User: How does this 89-residue minibinder sit on its target, an isochorismatase from Streptomyces?

Target: MNDSTEQTRAAGGPPVTGDQLRATLAGLIGISPDEIEDDANLIHLGLQSLQVMRLATRWRRAGLEVSFGDLAADPTFAAWNDRITRELAKTSA

Starting design: SNFDWKKFGEEIEGHEFDPERPFDYFAFFVFKFRELSGKKVTKKIIEEIFELVAEAIKKKISKKDAKNFKKNEKKYIKKAEKFVKKAQQ

Structure prediction before any mutation:
């Protein structure tokens, strides 16, 4: 079943990965998802520190071990997607 | 510097944060300085932000947790410096 809604994901709802995460980040920055290369620096692309903090907070509320510091250490789609995917796998036990 | 440190300090004091993650709060304002000022973040700037955050935290969390935050000063400054160098390159 669907555990989350598209509206919730766009507004910072339950954790998403893959294309949904890319679309969420693109929406926050104000660019097309196609403009987010996997290894591009999201901060250089325009992602703001408050947006990163809100993402980290929402992900932690969902039970994921992720902090602002973790995200800022490697602010790329590839790194964030990998971490969230791994964290979601840990909570599915 | 022409940067309005008083207004920045007031913003720090007014911002909510997770008392169990004060480094996140500190790191957030290091990046916020970069956004607001447009300036390259130096170690001296990070040290000044640490002091502002340390003072703001005293009013918001337990004495024990505030003391622990201050105890980690060197570690947190070094970590924030590493993060911001990556963002500025």
């Amino acid at each position: 079943m669907n555990d989350s809604t598209e509206q919730t994901r766009a507004a910072g709802g339950p954790p998403v990965t893959g294309d949904q995460l890319r679309a969420t980040l693109a929406g926050l920055i104000g660019i097309s998802p196609d403009e987010i290369e996997d290894d591009a620096n999201l901060i250089h692309l325009g992602l703001q520190s408050l947006q990163v903090m809100r993402l980290a907070t929402r992900w932690r509320r969902a039970g994921l071990e992720v902090s602002f510091g973790d995200l800022a250490a490697d602010p790329t789609f590839a790194a964030w997607n990998d971490r969230i995917t791994r964290e979601l796998a840990k909570t599915s036990a | 510097s022409n940067f309005d440190w008083k207004k920045f300090g007031e913003e720090i004091e007014g911002h909510e944060f997770d008392p169990e993650r004060p480094f996140d709060y500190f790191a957030f304002f290091v990046f916020k300085f970069r956004e607001l000022s447009g300036k390259k973040v130096t170690k001296k700037i990070i040290e000044e932000i640490f002091e502002l955050v340390a003072e703001a935290i005293k009013k918001k969390i337990s004495k024990k947790d505030a003391k622990n935050f201050k105890k980690n000063e060197k570690k947190y400054i070094k970590k924030a410096e590493k993060f911001v160098k990556k963002a500025q390159q």

Advisor: Structures and outcomes here are all computed predictions, not measurements. Residues are the binder's unless marked as the target's.

On helix 2, Ala27, Phe28 and Phe31 gather around target Phe68. Asp24 hydrogen-bonds to the backbone of target Phe68 and Gly69, and Glu35 to target Ser49. On helix 4, Phe83 covers target Gly69, Ala72 and Ala73. Loop residues Asp18 and Arg21 meet target Arg60.

User: Is it a worse binder after F23V/R34H/E35K/A87S?

Advisor: Yes, it is predicted to bind far worse, with no reliable placement. Glu35 originally bonds to both the backbone and side chain of target Ser49. Lysine cannot accept hydrogen bonds, a plausible cause, though the other edits may contribute.

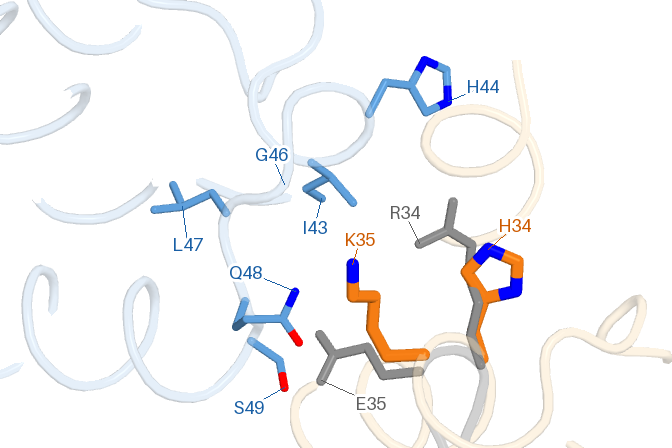
E35K and R34H overlaid on the earlier pose near target Ile43, His44 and Ser49, with old side chains gray, new ones orange and target residues blue. Dashes in these pictures mark polar contacts in a single prediction; a bond that most other predictions lack is treated as absent in the text.

User: Explain what H15V/R21Y/F28L/F31A does to binding.

Advisor: It greatly enhances predicted binding, and this mutant becomes the working design. Tyr21 lies against target Arg60 without arginine's like charge. Leu28 keeps the contacts with target Ser49, Leu50, Met53 and Phe68, while Ala31 retains target Phe68 but gives up Ile43 and Ala72. Position 15 still grazes target Leu50. Less repulsion and crowding may explain the gain.

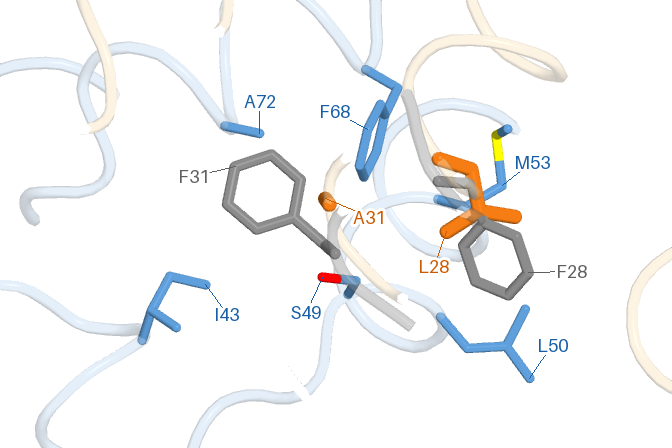
F28L and F31A beside target Ile43, Leu50, Met53 and Phe68.

User: Does D18V/E35W/F83V/A87L bring stronger binding than the working design's?

Advisor: No, modelled binding weakens sharply, and no dependable complex emerges. The edits remove Asp18's salt bridge to target Arg60 and the carboxylate holding target Ser49, and shrink the side chain covering target Ala72. Any of these could matter.

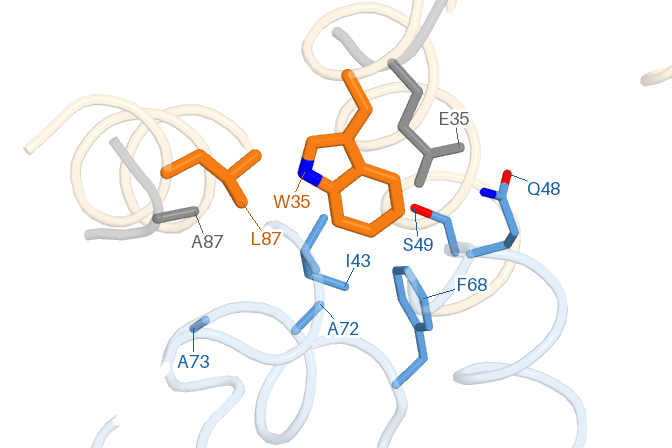
E35W and A87L overlaid on the earlier pose near target Ser49, Ala72 and Ala73.

User: True or false: D24L/L28E/E35D/F83M would cost some binding.

Advisor: True, a large loss is predicted, with the binder's position uncertain. Leucine cannot reproduce Asp24's backbone bonds or its salt bridge to target Arg60, and Glu28 would probably bury a charge among target Leu50, Met53 and Phe68.

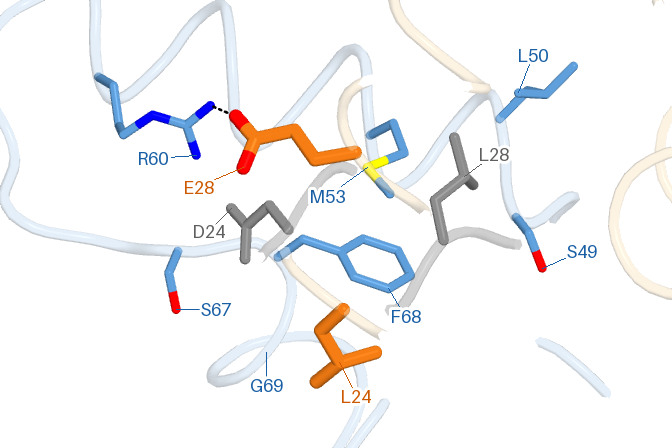
D24L and L28E with target Leu50, Met53, Arg60 and Phe68.

User: Is F83I/V84A expected to keep, gain or lose binding?

Advisor: It is expected to gain, and becomes the working design. Ile83 covers the same target residues as phenylalanine, and position 84 makes no lasting contact either way. Phe23 now rests on target Gly69, while Lys86 and Ala87 gain backbone hydrogen bonds to target Asn41 and His44. Smaller side chains may let helix 4 settle better.

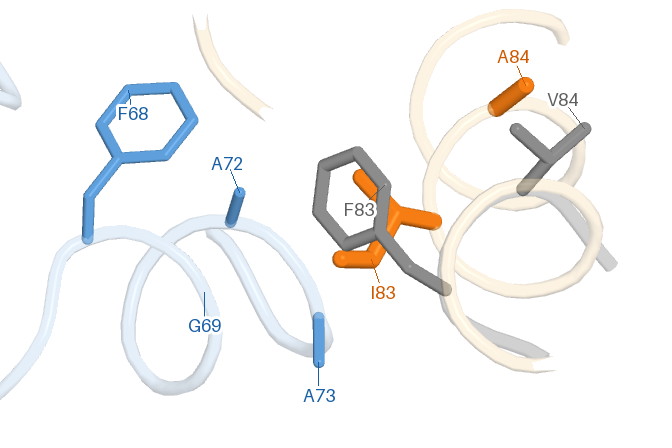
F83I and V84A with target Gly69, Ala72 and Ala73.

User: Is the binder worse after E16D/D24E/L28A/K32M?

Advisor: Yes, far worse in the prediction, which finds no convincing fit. Glu16 and Lys32 have little contact to lose. More likely, Glu24 is too long for Asp24's backbone bonds, or Ala28 leaves a gap beside target Met53.

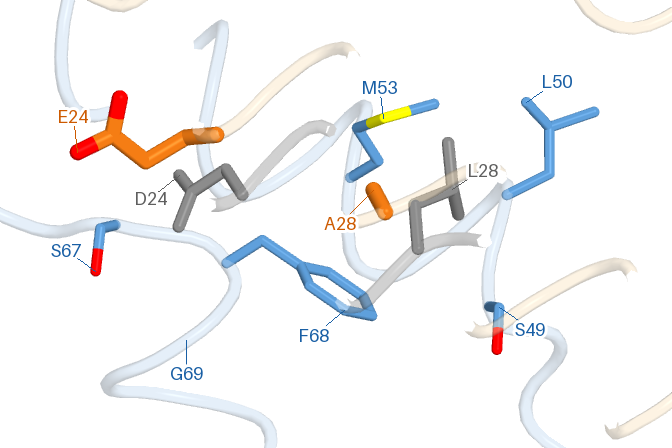
D24E and L28A near target Met53, Phe68 and Gly69.

User: What does D18Y/I83W do to binding?

Advisor: It severely impairs predicted binding. Tyr18 trades the salt bridge with target Arg60 for contacts with target Thr57 and Arg61. Trp83 reaches target Phe68 but leaves Gly69 and Ala73, and the bonds to target Asn41 and His44 disappear, suggesting that the large ring displaces helix 4.

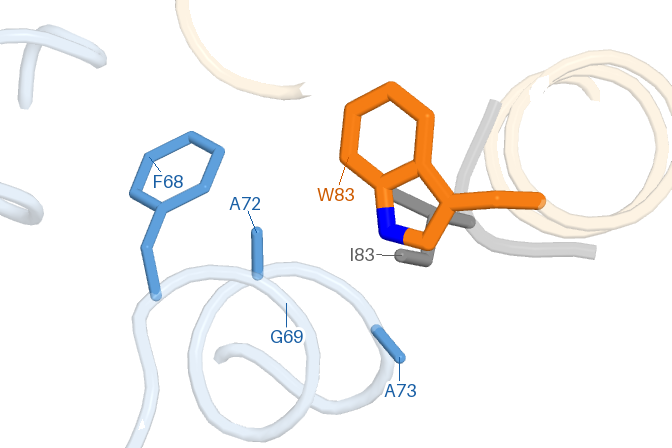
I83W beside target Phe68, Gly69, Ala72 and Ala73.

User: Does D24A/E35H/I83V/Q89T strengthen binding?

Advisor: No, computed binding is much weaker, without a trustworthy arrangement. The carboxylates that bond to target Phe68, Gly69 and Ser49 vanish together, which probably matters more than trimming Ile83 or replacing the peripheral Gln89.

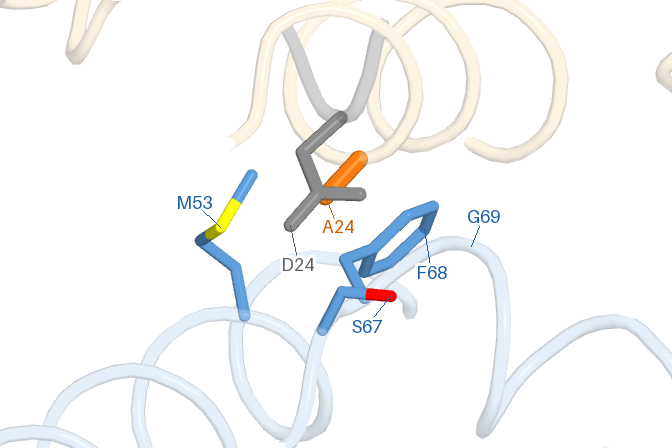
D24A overlaid on the earlier pose near target Ser67, Phe68 and Gly69.

User: True or false: F8L/E13K/A31S/A54L would sacrifice binding.

Advisor: False; it gains predicted binding and is carried forward as the working design. Ser31, like alanine, only brushes target Ser49 and Phe68, and the other three positions have no consistent target contact. The contacts do not explain this gain.

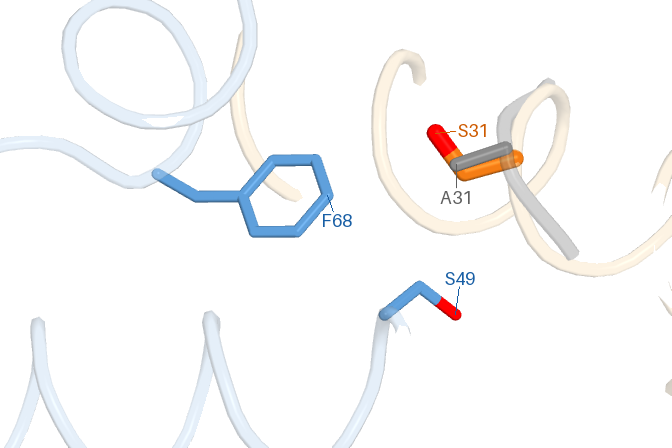
A31S beside target Ser49 and Phe68.

User: Should A27I/R34I keep, gain or lose binding?

Advisor: It is expected to lose binding. Ile27 still meets target Phe68, while Ile34 drops arginine's faint contact with target Ile43. Lys86 gains a bond to the backbone of target Ala73. A branched side chain may crowd position 27, but the contacts leave the cause unclear.

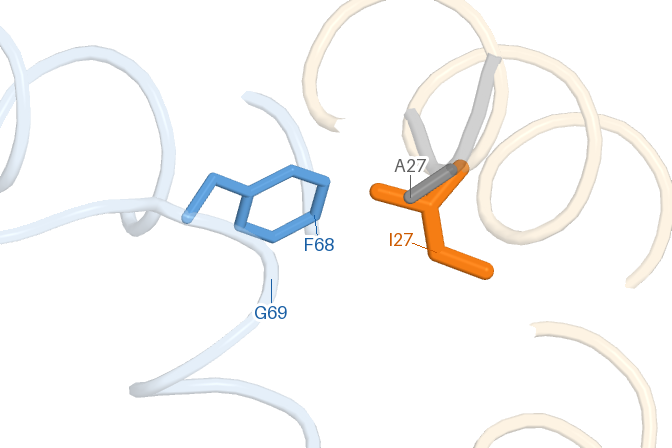
A27I next to target Phe68 and Gly69.

User: Does I12M/D24L/L28V/K86V make a worse binder?

Advisor: Yes, a far worse one is predicted, with no settled binding position. Leu24 again removes the carboxylate serving target Arg60, Phe68 and Gly69. Valine, shorter and less suited to helices than leucine, may also fill position 28 poorly.

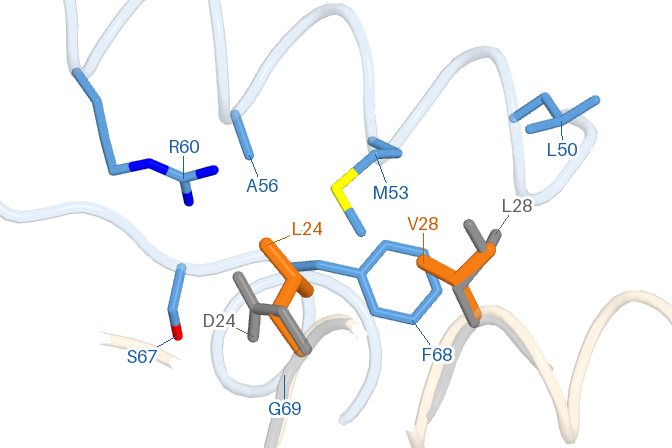
D24L and L28V overlaid on the earlier pose near target Met53, Arg60 and Phe68.

User: Explain the effect of Y21R/I83F.

Advisor: Restoring these starting residues greatly impairs modelled binding. Arg21 gains a salt bridge to target Glu65 but puts positive charge back beside target Arg60. Phe83 keeps isoleucine's partners, yet Phe23's contact and the bonds to target Asn41 and His44 are lost. Those contacts arrive with Ile83 and leave with it, suggesting that they depend on it.

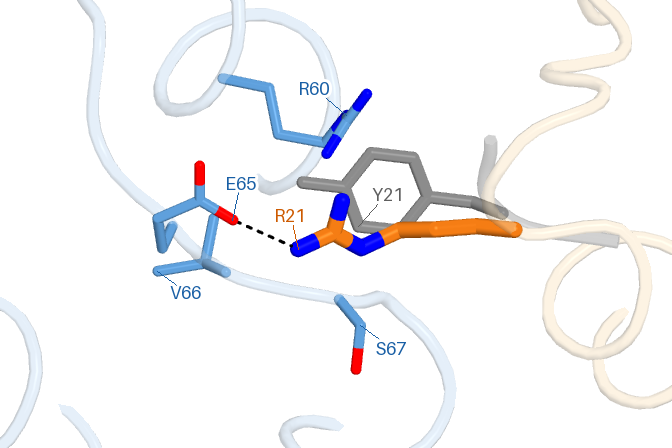
Y21R among target Arg60, Glu65 and Ser67.

User: Does stronger binding result from S31Y/K32T/E35A/I83L?

Advisor: No, predicted binding drops steeply. Tyr31 adds packing against target Phe68 and Ala72, but Ala35 lets go of target Gln48 and Ser49, and Leu83 retains only target Ala73. The bonds to target Asn41 and His44 also go. New salt bridges from Glu16 and Asp18 apparently cannot compensate.

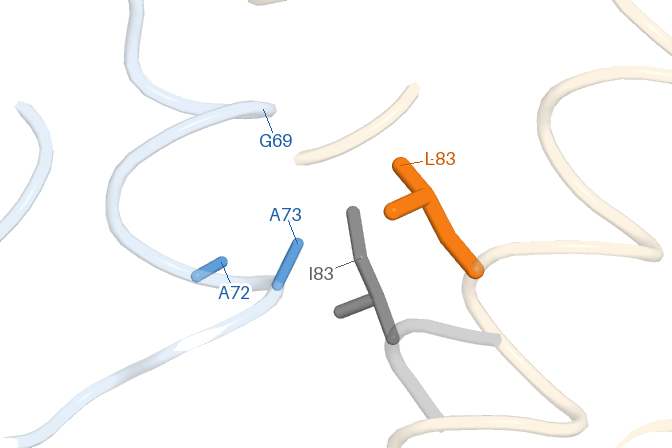
I83L facing target Gly69, Ala72 and Ala73.

User: True or false: Y21F/A27Q would reduce binding.

Advisor: True, much of the computed binding is lost. Phe21, lacking the hydroxyl, keeps target Arg60 but loses Ser67. Gln27 sets a longer, polar side chain against target Phe68. Packing elsewhere on target Gln48, Gly69 and Ala73 is reduced, so Gln27 may be wedging the surfaces apart.

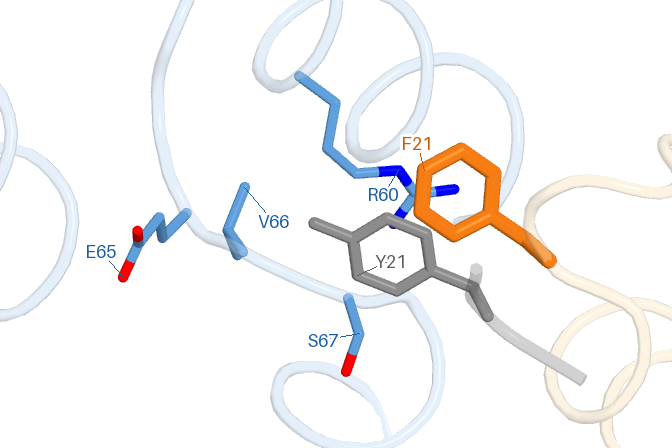
Y21F near target Arg60 and Ser67.

User: Would D24V/S31N keep, gain or lose binding?

Advisor: A heavy loss is expected, and the binder has no clear placement. Ser31 has only marginal contacts, so the likelier cause is that valine cannot make Asp24's hydrogen bonds or salt bridge.

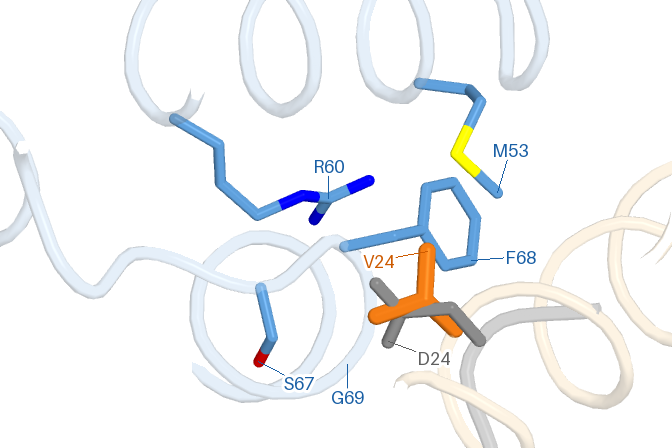
D24V overlaid on the earlier pose near target Arg60, Phe68 and Gly69.

User: Is binding worse after Y21D/Y25F/E35D/K86Q?

Advisor: Yes, this mutant is predicted to be far worse, with no credible complex. Asp21 could complement target Arg60 in charge, but gives up the ring lying against it. Asp35 keeps glutamate's charge yet may fall short of target Ser49.

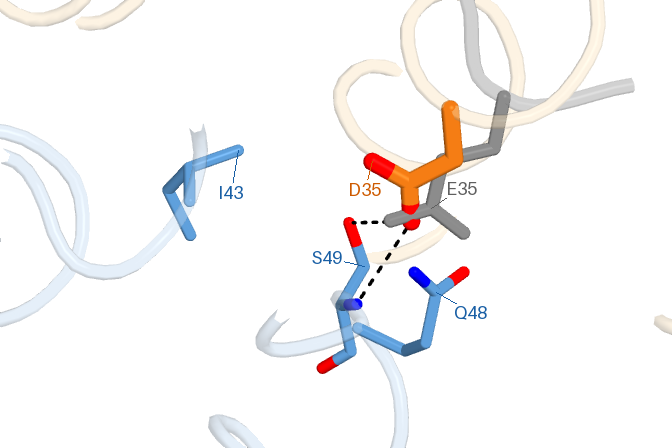
E35D near target Ile43, Gln48 and Ser49.

User: Which design is best overall?

Advisor: The one combining H15V/R21Y/F28L/F31A, F83I/V84A and F8L/E13K/A31S/A54L. It has a confidently modelled interface and is predicted to bind far better than the start.

Final design: SNFDWKKLGEEIKGVEFDPEYPFDYFALFVSKFRELSGKKVTKKIIEEIFELVLEAIKKKISKKDAKNFKKNEKKYIKKAEKIAKKAQQ

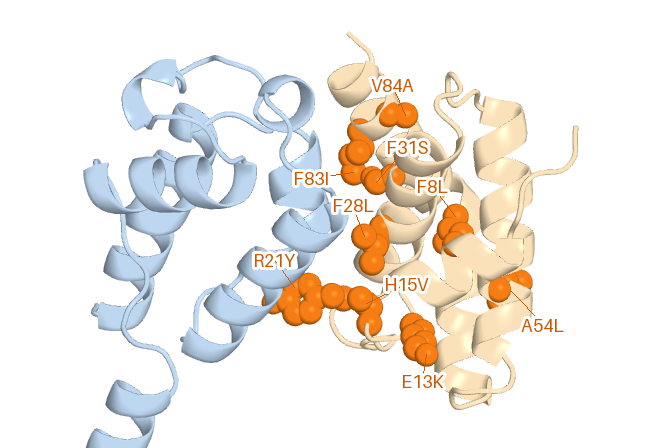
The final complex, with the target pale blue, the binder pale orange and side chains that differ from the start as orange spheres.

User: What does this target want from a binder?

Advisor: Every mutant combines edits, so individual preferences are inferences. The predictions favor two acidic anchors: Asp24 for target Arg60 and the backbone of target Phe68 and Gly69, and Glu35 for target Ser49. Between them, they favor Leu28 on the hydrophobic patch of target Leu50, Met53 and Phe68, with small residues at 27 and 31. Tyr21 suits target Arg60 and Ser67. Ile83 suits the small side chains around target Ala72, with backbone bonds to target Asn41 and His44 nearby.

They argue against replacing either anchor, even with the other acid, putting positive charge beside target Arg60, shortening or charging position 28, and adding bulk at 27, 31 or 83.